# Designing an antibody against a lipoyl-binding domain

The target is a lipoyl-binding domain-containing protein from Desulfobulbaceae.

Target sequence: MITVNNQTYNVTVALADGSQVPTAGGITVAPAAAAAPEKEGTDVDAPTPGNIIKILVDVGENVVVNQPLVVMEAMKMESEVNAPCAGKILAIHVGAGDAVQASESLLTIG

Starting antibody Fv, with heavy (H:) and light (L:) chains each numbered sequentially: VH: QVQLQQSGAELVKPGASVKLSCKASGYTFTTYNMYWVKQRPGQGLEWIGEIMPNKGKANFNEKFKSKATLTVDKSSSTAYMQLSSLTSEDSAVYYCTRGPNHRYWGQGTLVTVSA VL: DIQMTQSPASLSVSVGETVTITCRASENILIVLAWYQQKQGKSPQLLVYAVSNLADGVPSRFSGSGSGTQYSLKINSLQSEDFGSYYCQHYLRDPYTFGGGTKLEIK

Structure prediction before any mutation:
């Protein structure tokens, strides 16, 4: 979004990601109060709601990109949730048999 | 330390049933599935099946589906396998092992089926 | 079911030699493969997981490799404690089948 009016007014543009832009007034992304997550690493989130069928890795294991990490069942179909990056498994947040929501963190890779 | 302690050796007659136990310690029992493996004397390893401790849901190698029954007792962190209608082909060492990649193994339980 | 074909079934070799054991899966197992060592009278022990990661305490003379359907375990400079049986296993989906095993004997 962009306006060519010289009347720059507090306007915002949004497209991909939080980026829109405005503006006059110098909107800054004032950092949302720095909520400091203590946890380092990349969360691997559930892509859909479903049930955890089994966990294919243990804490401390090294994994590579696309390695299967967890088997989930959603809508009566089993599928693997794969590693989005290489690294070491830092924590596993779920157990076999757990029900999870979409976007719930299943485990952390660091 | 993760430990899997299995019950003692069994000497049983053909046609009987036997129930083997595997007591887990050193981890949260419900996080990982428990697996069972058969090894006949001088033979390789055969995967029998698995059980999800939280839900008690079991899956089996089709070869063992009518032979084995898997259960758990969450309060004692113990997994069980019952073998039914025993024959001499069931004489073997049976292992429990913890997922995900069978990293931890019990010491094995010898079952001998003898007339 | 995913079948695992392991070869050779046995080897007779001397201390200090290098050995390679192979395992073929009947379909792509996405590097979800482990190797186990079993000494006579003992439980199997994990050596390698996810193809190439050594389990804790496993000497660096062991190494795993492969992808797709073809995988190998290599043991460099064999030691006397390395004799025993070796098994591959996939753990992608049920049943988690093992290879037929390789018995490694002293020559």
């Amino acid at each position: 979004m962009i306006t060519v009016n010289n009347q720059t007014y507090n306007v915002t543009v949004a497209l991909a990601d939080g980026s829109q832009v405005p503006t006059a007034g110098g909107i800054t992304v004032a950092p949302a109060a720095a909520a400091a997550p203590e946890k380092e690493g990349t969360d691997v989130d559930a892509p859909t709601p479903g049930n955890i069928i089994k966990i294919l890795v243990d804490v401390g294991e090294n994994v590579v990109v696309n390695q299967p990490l967890v088997v989930m069942e959603a809508m009566k179909m089993e599928s693997e949730v794969n590693a989005p990056c290489a690294g070491k498994i830092l924590a596993i947040h779920v157990g076999a048999g757990d029900a999870v929501q979409a976007s719930e963190s299943l485990l952390t890779i660091g | 330390q993760v430990q899997l302690q299995q019950s003692g050796a069994e000497l049983v007659k053909p046609g009987a049933s036997v129930k083997l136990s595997c007591k887990a310690s050193g981890y949260t029992f419900t996080t990982y599935n428990m697996y069972w493996v058969k090894q006949r004397p001088g033979q390789g390893l055969e995967w029998i099946g698995e059980i999800m401790p939280n839900k008690g849901k079991a899956n089996f190698n089709e070869k063992f589906k009518s032979k084995a029954t898997l259960t758990v007792d969450k309060s004692s962190s113990t997994a069980y396998m019952q073998l039914s209608s025993l024959t001499s082909e069931d004489s073997a060492v049976y292992y429990c092992t913890r997922g995900p990649n069978h990293r931890y193994w019990g010491q094995g339980t010898l079952v001998t089926v003898s007339a | 079911d995913i079948q695992m074909t392991q070869s050779p079934a046995s080897l007779s070799v001397s201390v200090g030699e290098t050995v390679t054991i192979t395992c073929r899966a009947s379909e792509n197992i996405l590097i979800v493969l482990a190797w186990y060592q079993q000494k006579q009278g003992k439980s199997p022990q994990l050596l390698v997981y996810a193809v190439s990661n050594l389990a804790d305490g496993v000497p660096s003379r062991f190494s795993g490799s492969g992808s797709g359907t073809q995988y190998s375990l290599k043991i460099n400079s064999l030691q006397s404690e390395d004799f025993g049986s070796y098994y591959c296993q996939h753990y992608l989906r049920d049943p988690y089948t093992f290879g037929g095993g390789t018995k490694l004997e002293i020559k």

All structures and outcomes here are predictions from a structural model, plausible but untested by experiment.

## Trial 1: H:Y32R + L:Y91W

Q: What do arginine in CDR-H1 and tryptophan in CDR-L3 do?

A: Predicted affinity is about level, so the starting design remains the reference, the best so far. H:Arg32 forms a salt bridge with target Asp58, replacing tyrosine's hydrogen bond there and its packing against Ile55. L:Trp91 engages target Lys54 and Leu56, but the pose shifts without net benefit.

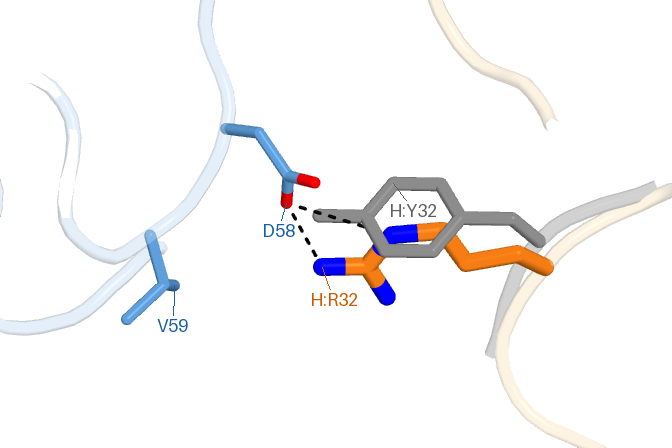
H:Y32R near target Asp58 and Val59, with the old binder overlaid on the new pose (old side chain gray, new orange, target blue). Throughout, dashed lines are the polar contacts of just the one model drawn; a bond that most other predictions lack is treated as absent in the text.

## Trial 2: L:D94Y + L:Y96F

Q: How does CDR-L3 fare with tyrosine at 94 and phenylalanine at 96?

A: Predicted affinity falls sharply. L:Asp94 and L:Tyr96 hold target Lys54 through a salt bridge and a hydrogen bond. Losing the charge probably hurts, though the variant cannot be placed reliably.

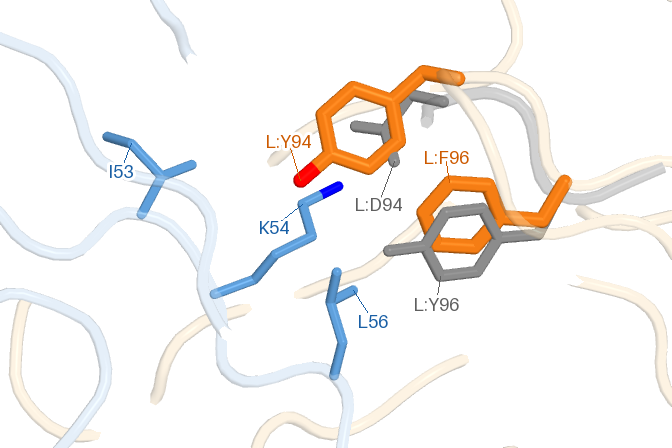
L:D94Y + L:Y96F overlaid on the earlier pose, near target Ile53, Lys54 and Leu56.

## Trial 3: H:P100L

Q: What if leucine replaces the CDR-H3 proline?

A: The change is computed to be unfavorable. Proline rests against target Leu56, Val57 and Asp58. Leucine may be too bulky there, but its pose is uncertain.

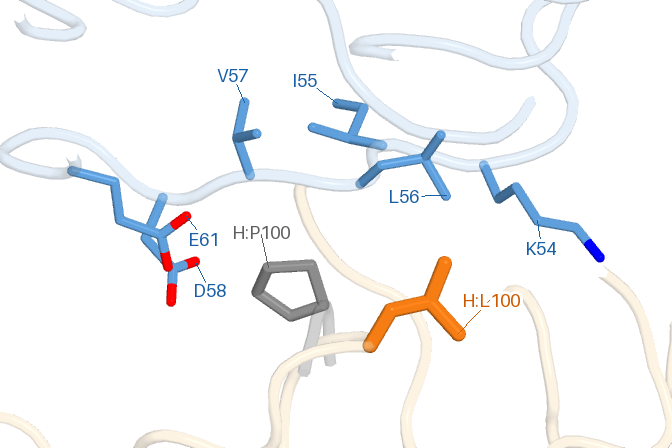
H:P100L beside target Lys54 through Asp58, and Glu61.

## Trial 4: H:N54K

Q: Does another lysine suit CDR-H2?

A: Predicted affinity rises, making this the reference. Asparagine only grazes the target, whereas H:Lys54 lies against target Gly97 and forms a salt bridge with Asp98. Added reach and complementary charge likely explain the gain.

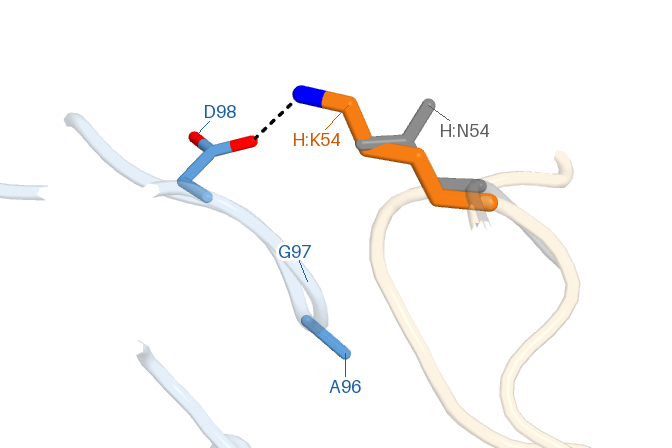
H:N54K with target Ala96, Gly97 and Asp98.

## Trial 5: L:Y49F + L:Y96P

Q: What happens when framework and CDR-L3 tyrosines become phenylalanine and proline?

A: The pair is computed to be neutral, and the reference stays. L:Phe49 keeps the ring contact with target Glu61. L:Pro96 lets go of target Lys54, but H:Tyr35 gains a hydrogen bond to that lysine, perhaps compensating.

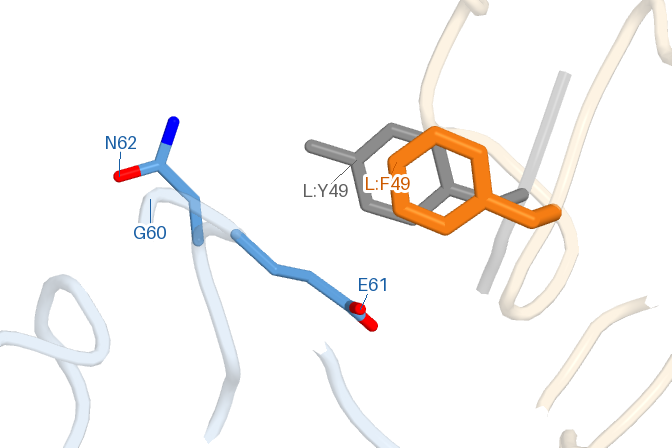
L:Y49F with target Gly60, Glu61 and Asn62.

## Trial 6: H:N101H + L:V32L

Q: How do larger side chains in CDR-H3 and CDR-L1 fare?

A: They are computed to be favorable, and both join the reference. H:His101 keeps the hydrogen bond to target Glu61 and adds packing against it, while L:Leu32 meets target Pro68 as valine does. The histidine ring may outweigh contacts lost elsewhere, but neither change is tested alone.

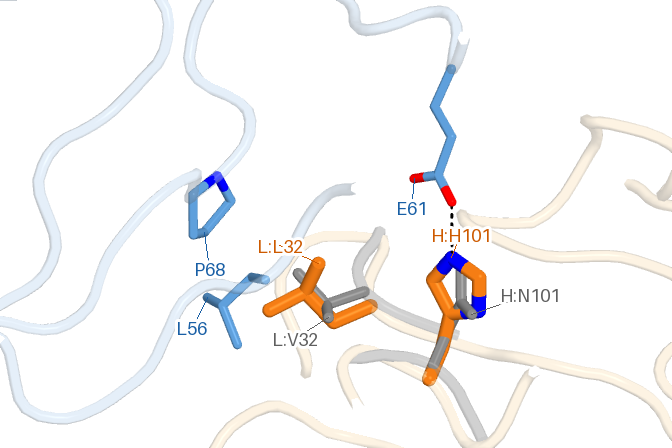
H:N101H + L:V32L with target Leu56, Glu61 and Pro68.

## Trial 7: H:T30F + L:I31S

Q: What about phenylalanine in CDR-H1 with serine in CDR-L1?

A: Predicted affinity falls. H:Phe30, like threonine, hardly reaches target Gly95 and Ala96. The small L:Ser31 loses isoleucine's packing against target Gln67, the likelier cost.

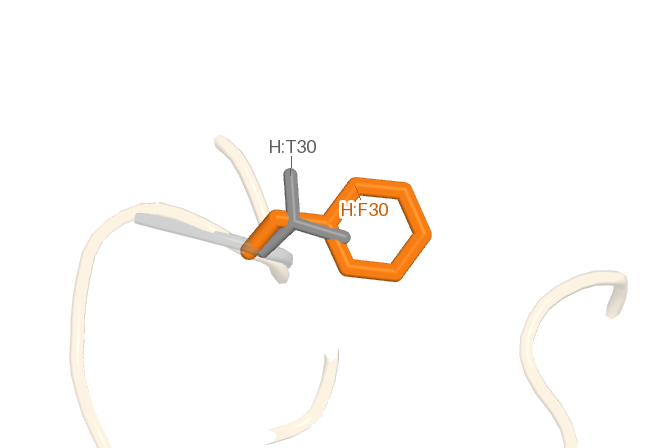
H:T30F, with no target residue close enough to draw.

## Trial 8: H:R103Q + L:L30G

Q: What follows from glutamine in CDR-H3 and glycine in CDR-L1?

A: The combination is computed to be unfavorable. H:Gln103 trades a salt bridge with target Glu61 for a hydrogen bond to Asp58. L:Gly30 loses contact with target Pro68, as does L:Leu32. Either change could be responsible.

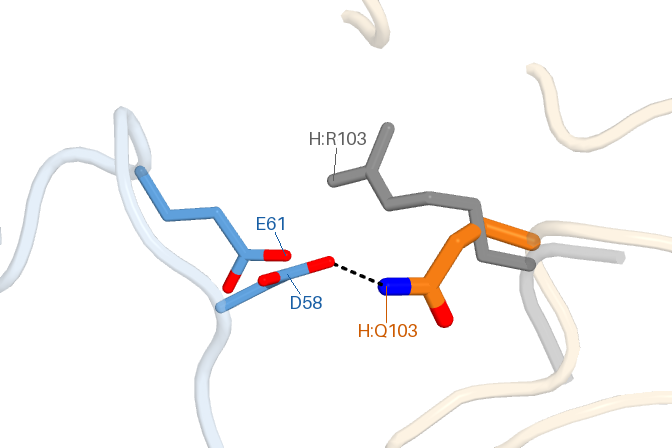
H:R103Q with target Asp58 and Glu61.

## Trial 9: H:K54N + H:H101N

Q: What if both heavy-chain positions return to asparagine?

A: Predicted affinity falls. The salt bridge to target Asp98 disappears, along with packing against Gly97 and Glu61, although the Glu61 hydrogen bond survives. This agrees with trials 4 and 6.

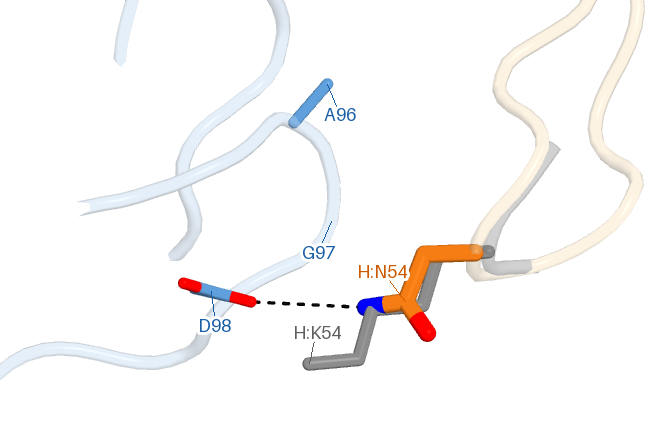
H:K54N with target Ala96, Gly97 and Asp98.

## Trial 10: H:R103Q

Q: What does the CDR-H3 glutamine do alone?

A: It is computed to be unfavorable. Arginine lies against target Glu61 and pairs with its charge, while neutral glutamine only brushes Asp58 and Glu61. In this reference, the salt bridge appears to matter.

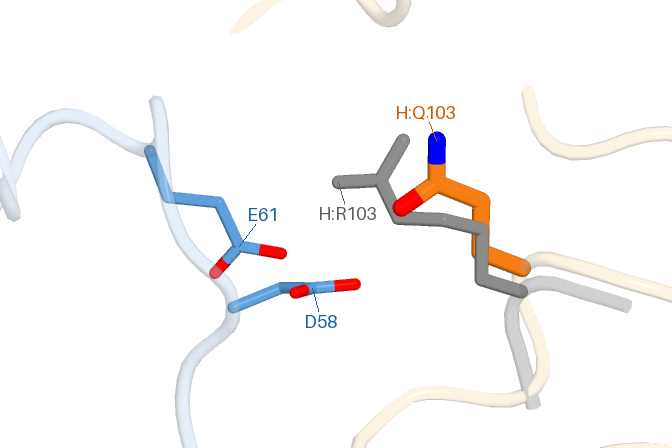
H:R103Q beside target Asp58 and Glu61.

## Trial 11: L:D94V

Q: Does valine suit this CDR-L3 position?

A: Predicted affinity falls. Nonpolar valine gives up aspartate's salt bridge to target Lys54 and finds no lasting contact of its own. Together with trial 2, this suggests a preference for an acid here.

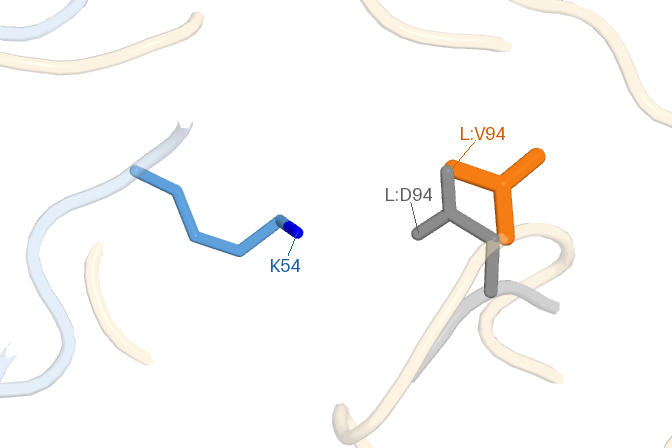
L:D94V with target Lys54.

## Trial 12: H:P100G + L:L92F

Q: How do glycine in CDR-H3 and phenylalanine in CDR-L3 fare?

A: Predicted affinity rises, and both enter the reference. The contacts do not explain why. H:Gly100 gives up proline's packing against target Leu56 and Val57, and L:Phe92, like leucine, only skims target Glu80. Elsewhere, L:Asn53 regains a hydrogen bond to the backbone of target Asn62, while H:Arg103 loses its salt bridge.

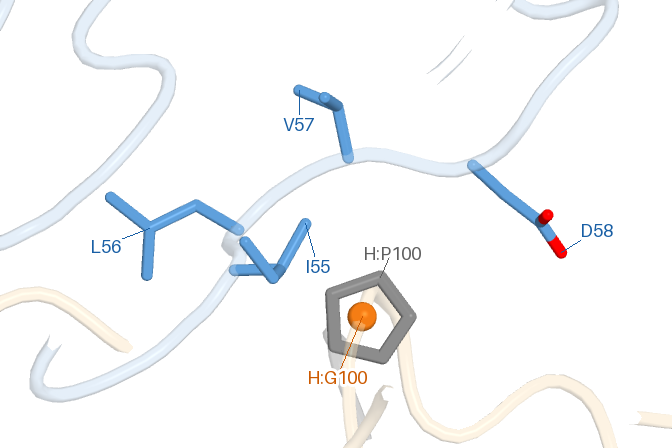
H:P100G with target Ile55 through Asp58.

## Trial 13: L:A50Q

Q: What does a longer, polar side chain do in CDR-L2?

A: The change is computed to be unfavorable. Glutamine settles against target Gln67, which alanine scarcely reaches, but L:Ile31 loses its own contact there. The newcomer may displace a better partner.

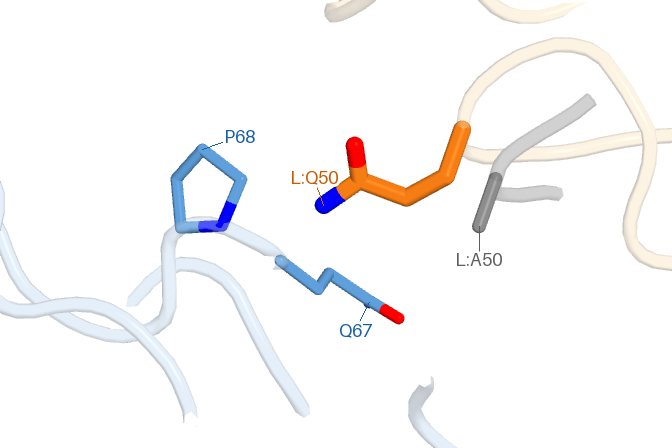
L:A50Q with target Gln67 and Pro68.

## Trial 14: H:M52S + H:R98K

Q: What about serine in CDR-H2 with lysine in CDR-H3?

A: Predicted affinity falls steeply. Methionine covers target Ile53, Ala96 and Gly97, a patch that the short serine largely vacates. H:Lys98 preserves the salt bridge to target Asp58, so lost hydrophobic packing is the likelier cause, though it is not isolated.

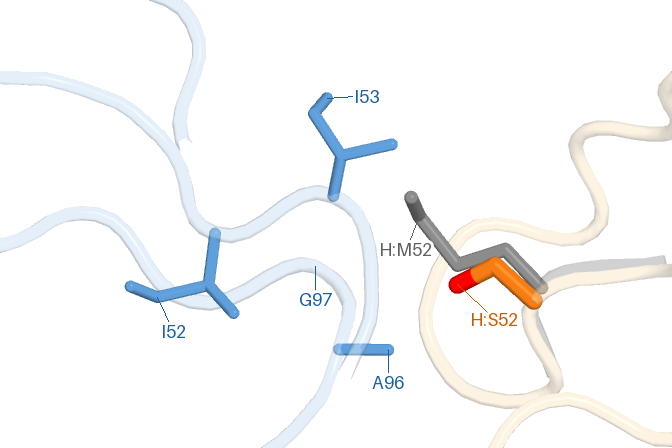
H:M52S with target Ile52, Ile53, Ala96 and Gly97.

## Trial 15: H:H101N + L:A55K

Q: What happens with asparagine in CDR-H3 and lysine in CDR-L2?

A: The pair is computed to be strongly unfavorable. H:Asn101 exchanges histidine's contacts with target Asp58 and Glu61 for a hydrogen bond to the Leu56 backbone. L:Lys55, like alanine, has no stable target partner, and L:Asp94 loses its salt bridge. Both losses may contribute.

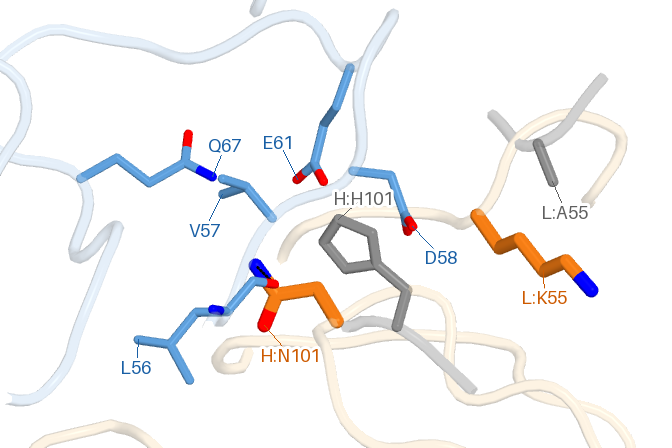
H:H101N + L:A55K with target Leu56 through Asp58, Glu61 and Gln67.

## Trial 16: H:R98N + H:G100V

Q: How does CDR-H3 respond to asparagine and valine?

A: Predicted affinity falls a long way. H:Val100 gains packing against target Leu56, but H:Asn98 loses the salt bridge to Asp58, and H:Asn33 its hydrogen bond to the target's Ile53 backbone. Lost charge, added bulk or both could be at fault.

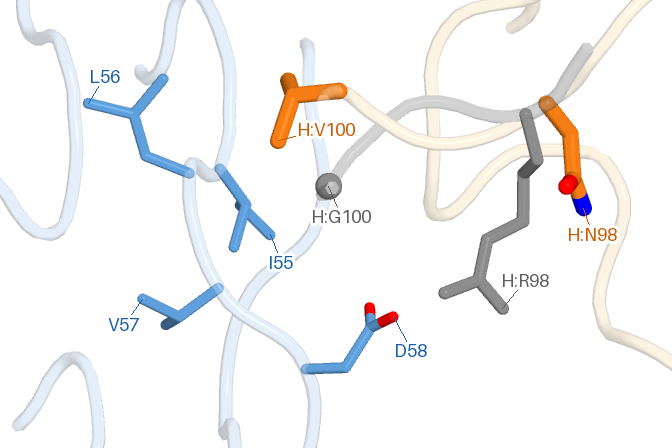
H:R98N + H:G100V with target Ile55 through Asp58.

## Trial 17: H:G100D + H:H101R

Q: What do neighboring opposite charges do in CDR-H3?

A: They are computed to be highly unfavorable. H:Arg101 replaces histidine's packing with a salt bridge to target Glu61, but H:Asp100 puts negative charge beside target Asp58, where glycine has none. Repulsion may contribute, as may lost light-chain contacts with target Lys54, Asn62 and Gln67.

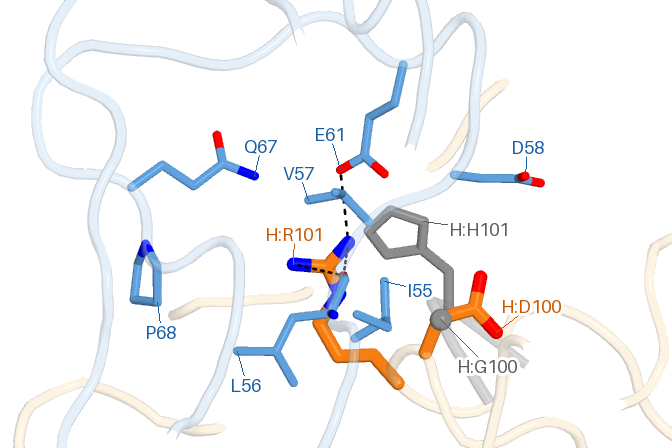
H:G100D + H:H101R with target Ile55 through Asp58, Glu61, Gln67 and Pro68.

## Trial 18: H:G99D + H:R103Q

Q: What if CDR-H3 takes aspartate at 99 and glutamine at 103?

A: Predicted affinity rises, giving a new reference. Unlike in trial 10, H:Arg103 has no salt bridge left to lose. H:Gln103 only grazes target Asp58, and H:Asp99, replacing an unengaged glycine, skims Lys54, Ile55 and Asp58. The benefit may be indirect: H:His101 gains a hydrogen bond to target Asp58, while H:Thr31 and L:Phe92 settle against target Gly95 and Glu80, respectively.

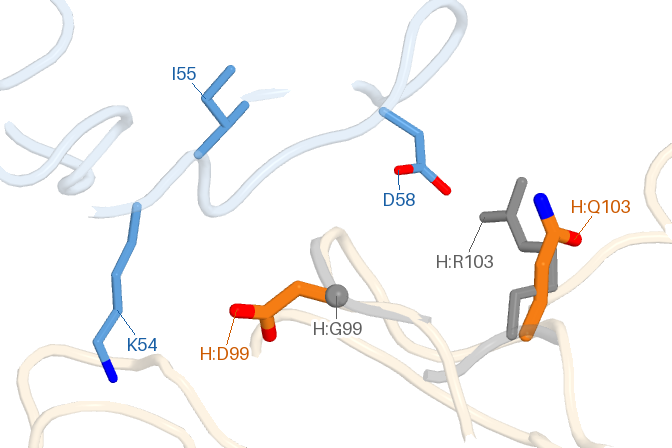
H:G99D + H:R103Q with target Lys54, Ile55 and Asp58.

## What this target wants from a binder

The best design carries H:N54K + H:G99D + H:P100G + H:N101H + H:R103Q + L:V32L + L:L92F. It is computed to be far more favorable than the start, with a confidently modelled interface.

Final sequence: VH: QVQLQQSGAELVKPGASVKLSCKASGYTFTTYNMYWVKQRPGQGLEWIGEIMPKKGKANFNEKFKSKATLTVDKSSSTAYMQLSSLTSEDSAVYYCTRDGHHQYWGQGTLVTVSA VL: DIQMTQSPASLSVSVGETVTITCRASENILILLAWYQQKQGKSPQLLVYAVSNLADGVPSRFSGSGSGTQYSLKINSLQSEDFGSYYCQHYFRDPYTFGGGTKLEIK

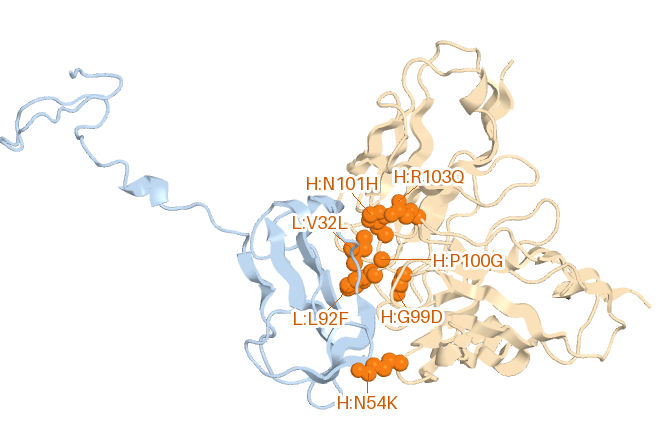
The final complex, with the target pale blue, the binder pale orange and side chains that differ from the start as orange spheres.

The predictions favor matched charges: H:Lys54 for target Asp98, H:Arg98 for target Asp58, and L:Asp94, alongside the unvaried H:Glu50, for target Lys54. H:His101 offers target Asp58 and Glu61 both hydrogen bonds and a ring to rest against.

They also favor nonpolar side chains around these pairs: H:Met52 over target Ile53, Ala96 and Gly97, L:Ile31 against target Gln67, and L:Leu30 and L:Leu32 against target Pro68. Glycine fares best at H:100, though it arrives with a second change.

The predictions argue against bulk or negative charge at H:100, shrinking those nonpolar residues, and crowding L:Ile31. Removing an engaged salt bridge is also disfavored, but context matters: glutamine at H:103 appears in a favorable pair only after the arginine has lost its partner.